The binder covers a patch of a DUF2294 domain-containing protein from Bacillales where helices, strands and loops meet, mixing hydrophobic side chains with many acidic ones.

Target sequence: MDIIENQTETKKLLAHLYNDISIDLFGGGTTLLKVSFLESESLITMQARHKKAPRSNALEEAAPELKQQVDFRLSQLYKQRMKQRLEEDFHWEIESLFRDYDGPTQTAFTNIKLR

Starting antibody Fv: VH: EVQLVESGGGLVQPGGSLRLSCAASGFRIRKSIMNWVRQAPGKGLEWVGEILRMLGELTTHYAESVKGRFTISRDDSKNSLYLQMNSLKTEDTAVYYCARIRKRLFGFPSHRNGNDPWGQGTTVTVSS VL: DIVMTQTPLSLSVTPGQPASISCKSSQSLVDSDGYNLLNWVLQKPGQSPQRLIYEASNRASGVPDRFSGSGSGTDFTLKISRVEAEDVGVYYCMQDLDLITFGQGTKLEIK

Backbone model:
Amino acid sequence: MDIIENQTETKKLLAHLYNDISIDLFGGGTTLLKVSFLESESLITMQARHKKAPRSNALEEAAPELKQQVDFRLSQLYKQRMKQRLEEDFHWEIESLFRDYDGPTQTAFTNIKLR
Amino acid sequence: EVQLVESGGGLVQPGGSLRLSCAASGFRIRKSIMNWVRQAPGKGLEWVGEILRMLGELTTHYAESVKGRFTISRDDSKNSLYLQMNSLKTEDTAVYYCARIRKRLFGFPSHRNGNDPWGQGTTVTVSS
Amino acid sequence: DIVMTQTPLSLSVTPGQPASISCKSSQSLVDSDGYNLLNWVLQKPGQSPQRLIYEASNRASGVPDRFSGSGSGTDFTLKISRVEAEDVGVYYCMQDLDLITFGQGTKLEIK
């Protein structure tokens, strides 16, 4: 499969990769809403929707600070696995990878700075 | 320091076989697009083939001149690249280099600086 | 296969003078994102090859600005504005649109 090298096809592959990691870590699939390639900045951005699990609502009501810690740790694991897969399957050299999740809007942003 | 060291070259008769090795240090070949390139005496560079991981599986591609006779493999735990050469011909006589070559894949370059590490080469002589 | 044809195959240049090398491909090297996937590589005597130019016109890290690349589609040019003794070697164009193929090489010598 030698011709999957353009940005349009790559966005589709990133959507599959994003969803695979999301299922493994969060127990559910996700919708990759937007992928942007900002080549002059050596930057790739991804925006995704992650629905809350029912038990996540209960935890937020009962222990909101613990919920924040859990969300932070899951984001760190996501970053680690995403970085590994991008380096191994896409062969990109990654300088830094940032990710945050906003529970109220159920939205995650992932920013990838390439070297 | 990034380094590639080829080994396994030698003298072999036509129809014979030879296996080349390339040891990498300073980077992980499991994250890389690895290539074999050869240079016949007094001639230019000729790409032989590549190995990379695509969609979770190892994928190889070969120049037409070697397809069906040469096999590229790698061992990620040893950080090593291999070239198995079978049914050798006199025109396979060359210095063989392993290299990590920058390539634009997946809508973005594999690395920006354009500095490709190459080994110093190993000589294969196929003589009847 | 994409065939790469270089001219000239040999150059003899007085130090301080410009040099120019042409490369033609058998088909367009423009990818679906609009990038020209043409590279220039230098092999100095006794050394492994090193990349000078990628994507037709971008200098690799550490390459002096006296080297410049231009062209698009099927026609590409490498220029050296002022040749120095350290520039001796064989220059190859290389496409990486469909696998990898090299031109025949251009030997640059100082006279």

All structures and binding outcomes here are computed, and none has been checked by experiment. Numbering is sequential along each chain, with no antibody scheme applied. Each round is compared with the working design, the best so far.

Round 1. If we make heavy-chain p.Lys31Asp and p.Arg112Trp with light-chain p.Ser32Tyr and p.Leu97Asn, do we lose affinity?

Prediction: Yes, modelled affinity falls, and the starting design stays. Heavy-chain Lys31 in CDR-H1 forms a salt bridge with target Glu87, and heavy-chain Arg112 in CDR-H3 hydrogen-bonds to target Ser42 and the Arg115 backbone. Aspartate may repel the glutamate and tryptophan may disrupt those bonds, but the variant cannot be placed reliably, so the cause is uncertain.

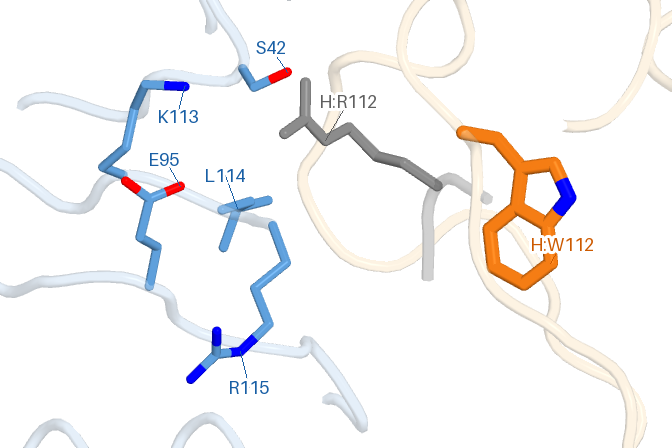
Heavy-chain p.Arg112Trp laid onto the earlier pose, with the old side chain gray, the new one orange, and target residues including Ser42 and Arg115 blue. Here and below, any dashes link polar atoms that lie close in one sampled model; the text follows the consensus of the predictions, so the two can differ.

Round 2. I only have budget for variants that improve binding. Does light-chain p.Ser32Asn qualify?

Prediction: It doesn't; computed binding is about flat, so serine stays. This CDR-L1 serine hydrogen-bonds to target Asn6, which the longer asparagine only grazes. Gains elsewhere, including a salt bridge from heavy-chain Arg102 to target Glu93, may offset the loss.

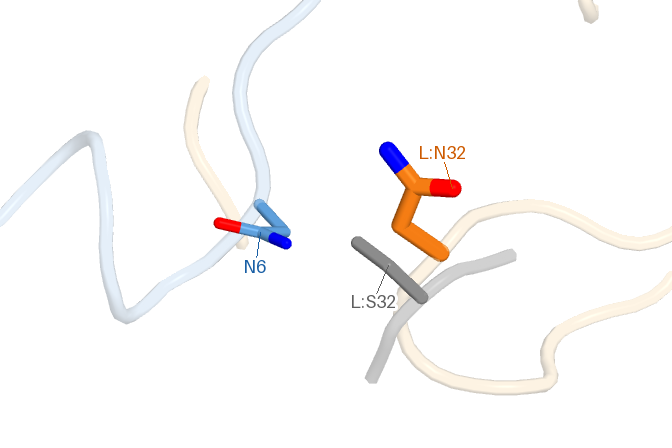
Light-chain p.Ser32Asn beside target Asn6.

Round 3. What effect does heavy-chain p.Gly56Tyr have on affinity for the target?

Prediction: Expected affinity decreases sharply, and glycine stays. Its backbone, in CDR-H2, hydrogen-bonds to target Asp89. The variant gives no trustworthy pose; plausibly the loop needs glycine's flexibility or lacks room for a ring.

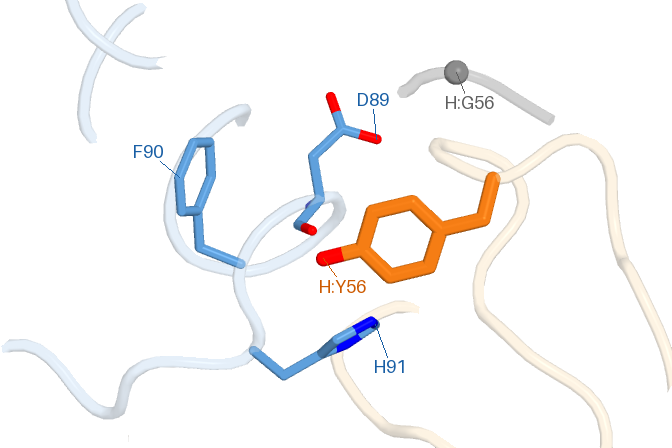
Heavy-chain p.Gly56Tyr laid onto the earlier pose, near target Asp89, Phe90 and His91.

Round 4. Compared with the working design, does the heavy-chain p.Lys31Thr version have improved binding?

Prediction: Yes, predicted binding improves, and the substitution is carried forward. Threonine gives up the salt bridge to target Glu87 but rests against both Glu87 and Glu88, keeping the backbone hydrogen bond to target His91. A short, branched side chain seems to fit this helix better. Elsewhere, heavy-chain Arg102 pairs with target Glu93 and the heavy-chain Leu105 backbone bonds to target Trp92, while some packing is lost.

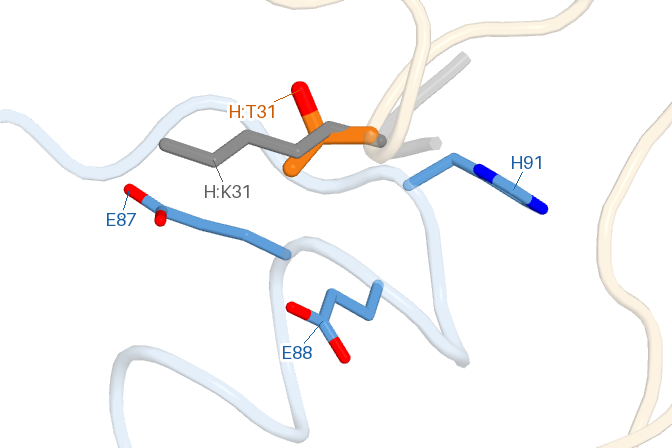
Heavy-chain p.Lys31Thr with target Glu87, Glu88 and His91.

Round 5. In short, what is the expected effect of heavy-chain p.Thr31Arg and p.Arg53Tyr?

Prediction: They are expected to diminish binding greatly, and neither is kept. Heavy-chain Thr31 and Arg53, the latter in CDR-H2, both lie against target Glu88 and bond through their backbones to target His91. A long arginine and a rigid, uncharged ring may upset this shared fit, though no dependable structure emerges to show it.

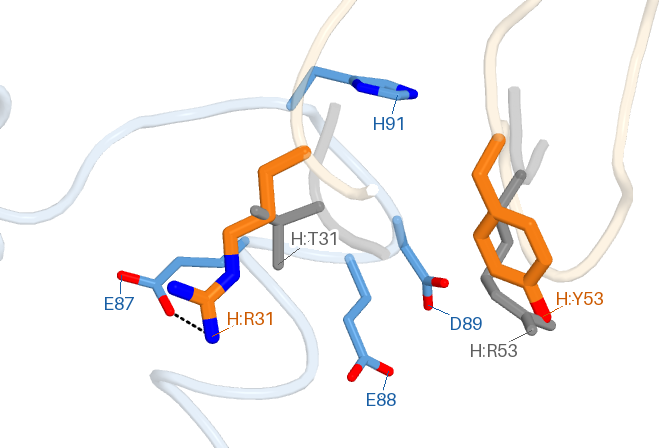
Heavy-chain p.Thr31Arg and p.Arg53Tyr with target Glu87, Glu88, Asp89 and His91.

Round 6. Do heavy-chain p.Thr31Leu, p.Phe106Leu and p.Ser110Asn with light-chain p.Tyr35Arg leave binding unchanged?

Prediction: No, modelled binding drops steeply, and the set is discarded. Heavy-chain Phe106 in CDR-H3 nestles among target Thr10, Leu13, Phe90 and Trp92, and light-chain Tyr35 hydrogen-bonds to target Glu39. Leucine may fill that hydrophobic pocket less well than a ring, but with several substitutions and no reliable pose, none can be singled out.

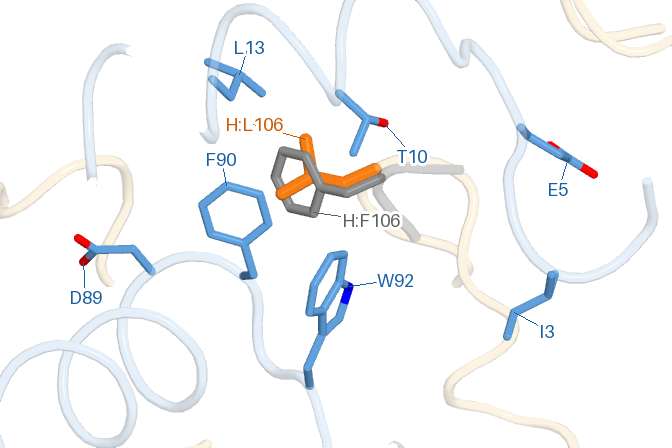
Heavy-chain p.Phe106Leu among target Thr10, Leu13, Phe90 and Trp92.

Round 7. If we make heavy-chain p.Thr31Arg and p.Arg53Lys with light-chain p.Ser32Asp and p.Ile100Leu, do we lose affinity?

Prediction: Yes, computed affinity falls, and the working design stands. Heavy-chain Arg31 forms a salt bridge with target Glu87, and light-chain Asp32 bonds to target Asn6. However, heavy-chain positions 31 and 53 both stop packing against target Glu88, and heavy-chain Ile33 comes away from target His91. Light-chain position 100 has no stable contact either way. Close fit appears to outweigh the added polar bonds.

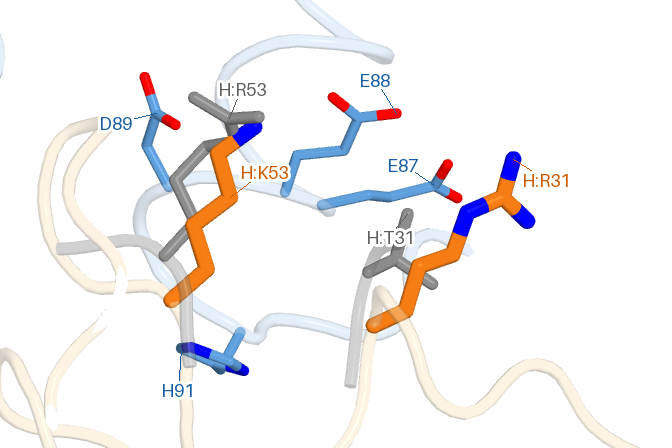
Heavy-chain p.Thr31Arg and p.Arg53Lys with target Glu87, Glu88, Asp89 and His91.

Round 8. My budget covers only better binders. Does heavy-chain p.Arg104Tyr with light-chain p.Leu97Trp qualify?

Prediction: It doesn't; predicted binding goes down, so both are dropped. Heavy-chain Arg104 in CDR-H3 forms a salt bridge with target Glu39, which neutral tyrosine cannot replace. Both new rings merely brush target Glu5, and CDR-H3 loses backbone hydrogen bonds to target Glu5 and Trp92. The missing charge pair probably contributes.

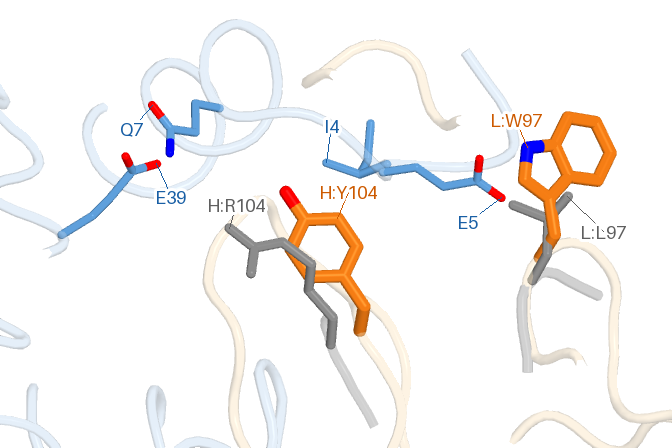
Heavy-chain p.Arg104Tyr and light-chain p.Leu97Trp near target Glu5 and Glu39.

Round 9. How do heavy-chain p.Arg28Ser and p.Asn115His with light-chain p.Leu97Tyr and p.Asp98Ser affect affinity?

Prediction: There is no discernible effect on modelled affinity, and none is adopted. Neither heavy-chain position holds the target before or after. In CDR-L3, light-chain Tyr97 skims target Ile4, while light-chain position 98 loses a faint touch on target Met1. Such marginal contacts are consistent with little change.

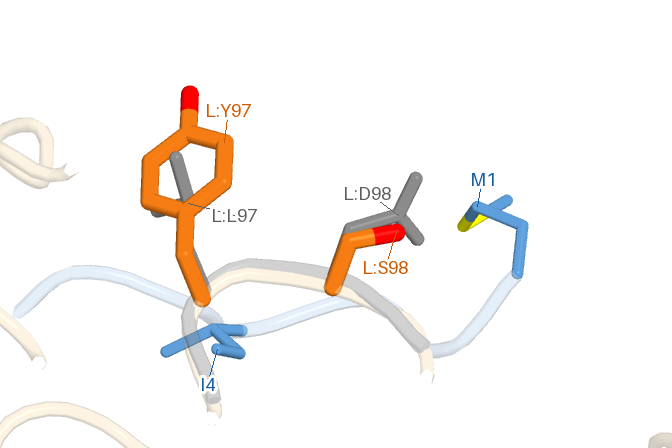
Light-chain p.Leu97Tyr and p.Asp98Ser near target Met1 and Ile4.

Round 10. Against the working design, has binding improved with heavy-chain p.Arg28Lys and p.Phe108Thr?

Prediction: Yes, computed binding improves, and both are carried forward. Heavy-chain Thr108 in CDR-H3 keeps the phenylalanine's contacts with target Ile44, Trp92 and Leu114, trades target Glu39 and Ser42 for Phe37, and adds a hydrogen bond to target Trp92. Threonine offers both a methyl for packing and a hydroxyl for bonding. Heavy-chain position 28 makes no lasting contact, though neither substitution is tested alone.

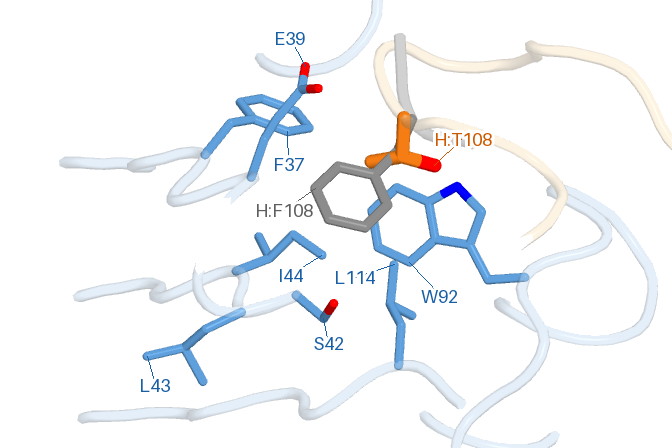
Heavy-chain p.Phe108Thr among target Phe37, Ile44, Trp92 and Leu114.

Round 11. For my report, what is the expected effect of heavy-chain p.Thr108Asp and p.Arg112Glu with light-chain p.Leu37Ser and p.Leu97Ile?

Prediction: They are expected to diminish binding severely and are set aside. No convincing pose is found. Aspartate would put a charge among target Phe37, Ile44 and Trp92, and glutamate could forfeit the arginine's bonds to target Ser42 and Arg115. Both are plausible costs, whereas the light-chain leucines only graze target Glu5.

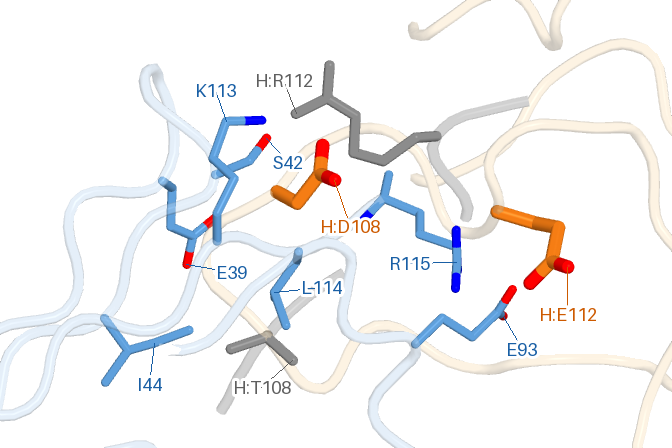
Heavy-chain p.Thr108Asp and p.Arg112Glu laid onto the earlier pose, near target Ser42, Ile44, Leu114 and Arg115.

Round 12. Does heavy-chain p.Thr108Ser with light-chain p.Asp31Asn, p.Leu97Tyr and p.Asp98Pro leave binding unchanged?

Prediction: No, predicted binding goes up, and all join the working design. Light-chain Asp31 sits close to the like-charged target Glu5; neutral asparagine lies against it instead, as does light-chain Tyr97. Light-chain Pro98 meets target Ile3, and heavy-chain Arg53 gains a salt bridge to target Glu88. Heavy-chain Ser108 retains only its packing against target Trp92, so the benefit may come from less repulsion and a closer light-chain fit.

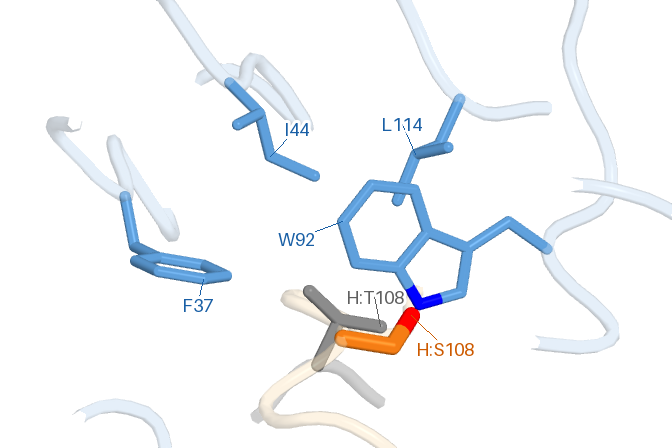
Heavy-chain p.Thr108Ser with target Phe37, Ile44, Trp92 and Leu114.

Round 13. If we make heavy-chain p.Met54Leu, p.Phe106Gly and p.His111Arg with light-chain p.Pro98Lys, do we lose affinity?

Prediction: Yes, modelled affinity falls, and none is retained. Heavy-chain Gly106 still makes backbone hydrogen bonds but has no side chain to reach target Leu13, Phe90 and Trp92. Light-chain Lys98 loses the proline's hold on target Ile3. Heavy-chain Leu54 still meets the target's N-terminus and heavy-chain Arg111 still bonds to target Ser42, leaving lost hydrophobic packing the likelier cause.

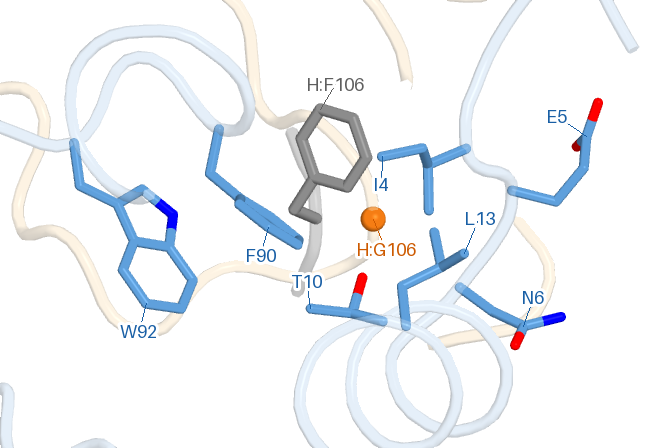
Heavy-chain p.Phe106Gly with target Ile4, Thr10, Leu13, Phe90 and Trp92.

Round 14. I can only afford improvements. Does the combination of heavy-chain p.Leu52Trp, p.Thr59Ile, p.Phe106Tyr and p.Gly107Tyr qualify?

Prediction: It doesn't; computed binding falls a long way, and the working design stands. Heavy-chain Tyr106 and Tyr107 lose their predecessors' backbone pairing with target Ile4 and Glu5. New contacts appear, heavy-chain Trp52 with target Ile3 and heavy-chain Tyr107 with target Phe37 and Glu39, while heavy-chain Ile59 has no stable partner. The added bulk may displace CDR-H3 from the target's N-terminal loop.

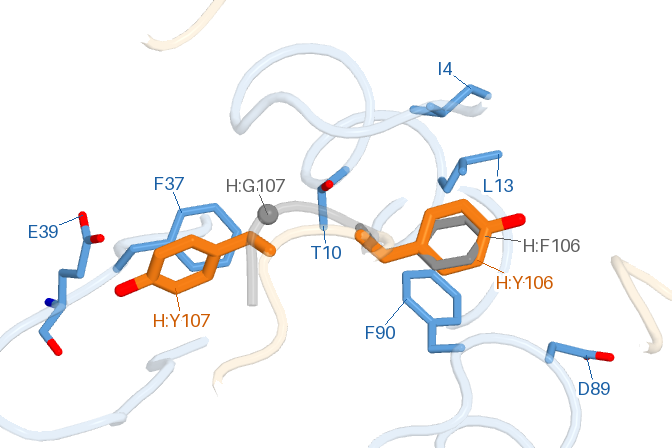
Heavy-chain p.Phe106Tyr and p.Gly107Tyr near target Ile4, Leu13, Phe37, Glu39 and Phe90.

The best design overall comes from round 12. It carries heavy-chain p.Arg28Lys, p.Lys31Thr and p.Phe108Ser with light-chain p.Asp31Asn, p.Leu97Tyr and p.Asp98Pro. Its predicted binding is far better than at the start, with moderate confidence in the interface.

Final sequences: VH: EVQLVESGGGLVQPGGSLRLSCAASGFKIRTSIMNWVRQAPGKGLEWVGEILRMLGELTTHYAESVKGRFTISRDDSKNSLYLQMNSLKTEDTAVYYCARIRKRLFGSPSHRNGNDPWGQGTTVTVSS VL: DIVMTQTPLSLSVTPGQPASISCKSSQSLVNSDGYNLLNWVLQKPGQSPQRLIYEASNRASGVPDRFSGSGSGTDFTLKISRVEAEDVGVYYCMQDYPLITFGQGTKLEIK

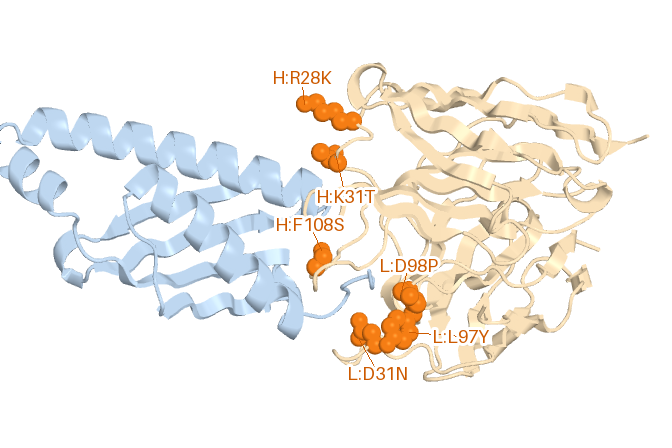
The final complex, with the target pale blue, the binder pale orange, and side chains that differ from the start as orange spheres.

Against this target, the predictions favor phenylalanine at heavy-chain 106, reaching target Leu13, Phe90 and Trp92, and glycine at heavy-chain 107, with both backbones paired to the target's N-terminal loop. They favor arginines facing the acids: heavy-chain 30 and 53 at target Glu88, heavy-chain 100 and 102 at target Glu93, and heavy-chain 104 at target Glu39.

Single substitutions support threonine at heavy-chain 31 and glycine at heavy-chain 56. Combined ones suggest a small hydroxyl side chain at heavy-chain 108, a neutral one at light-chain 31, and close packing at light-chain 97 and 98. The predictions disfavor rings in place of these loop glycines, an emptied hydrophobic pocket and, less certainly, new acids beside the target's acidic or hydrophobic patches.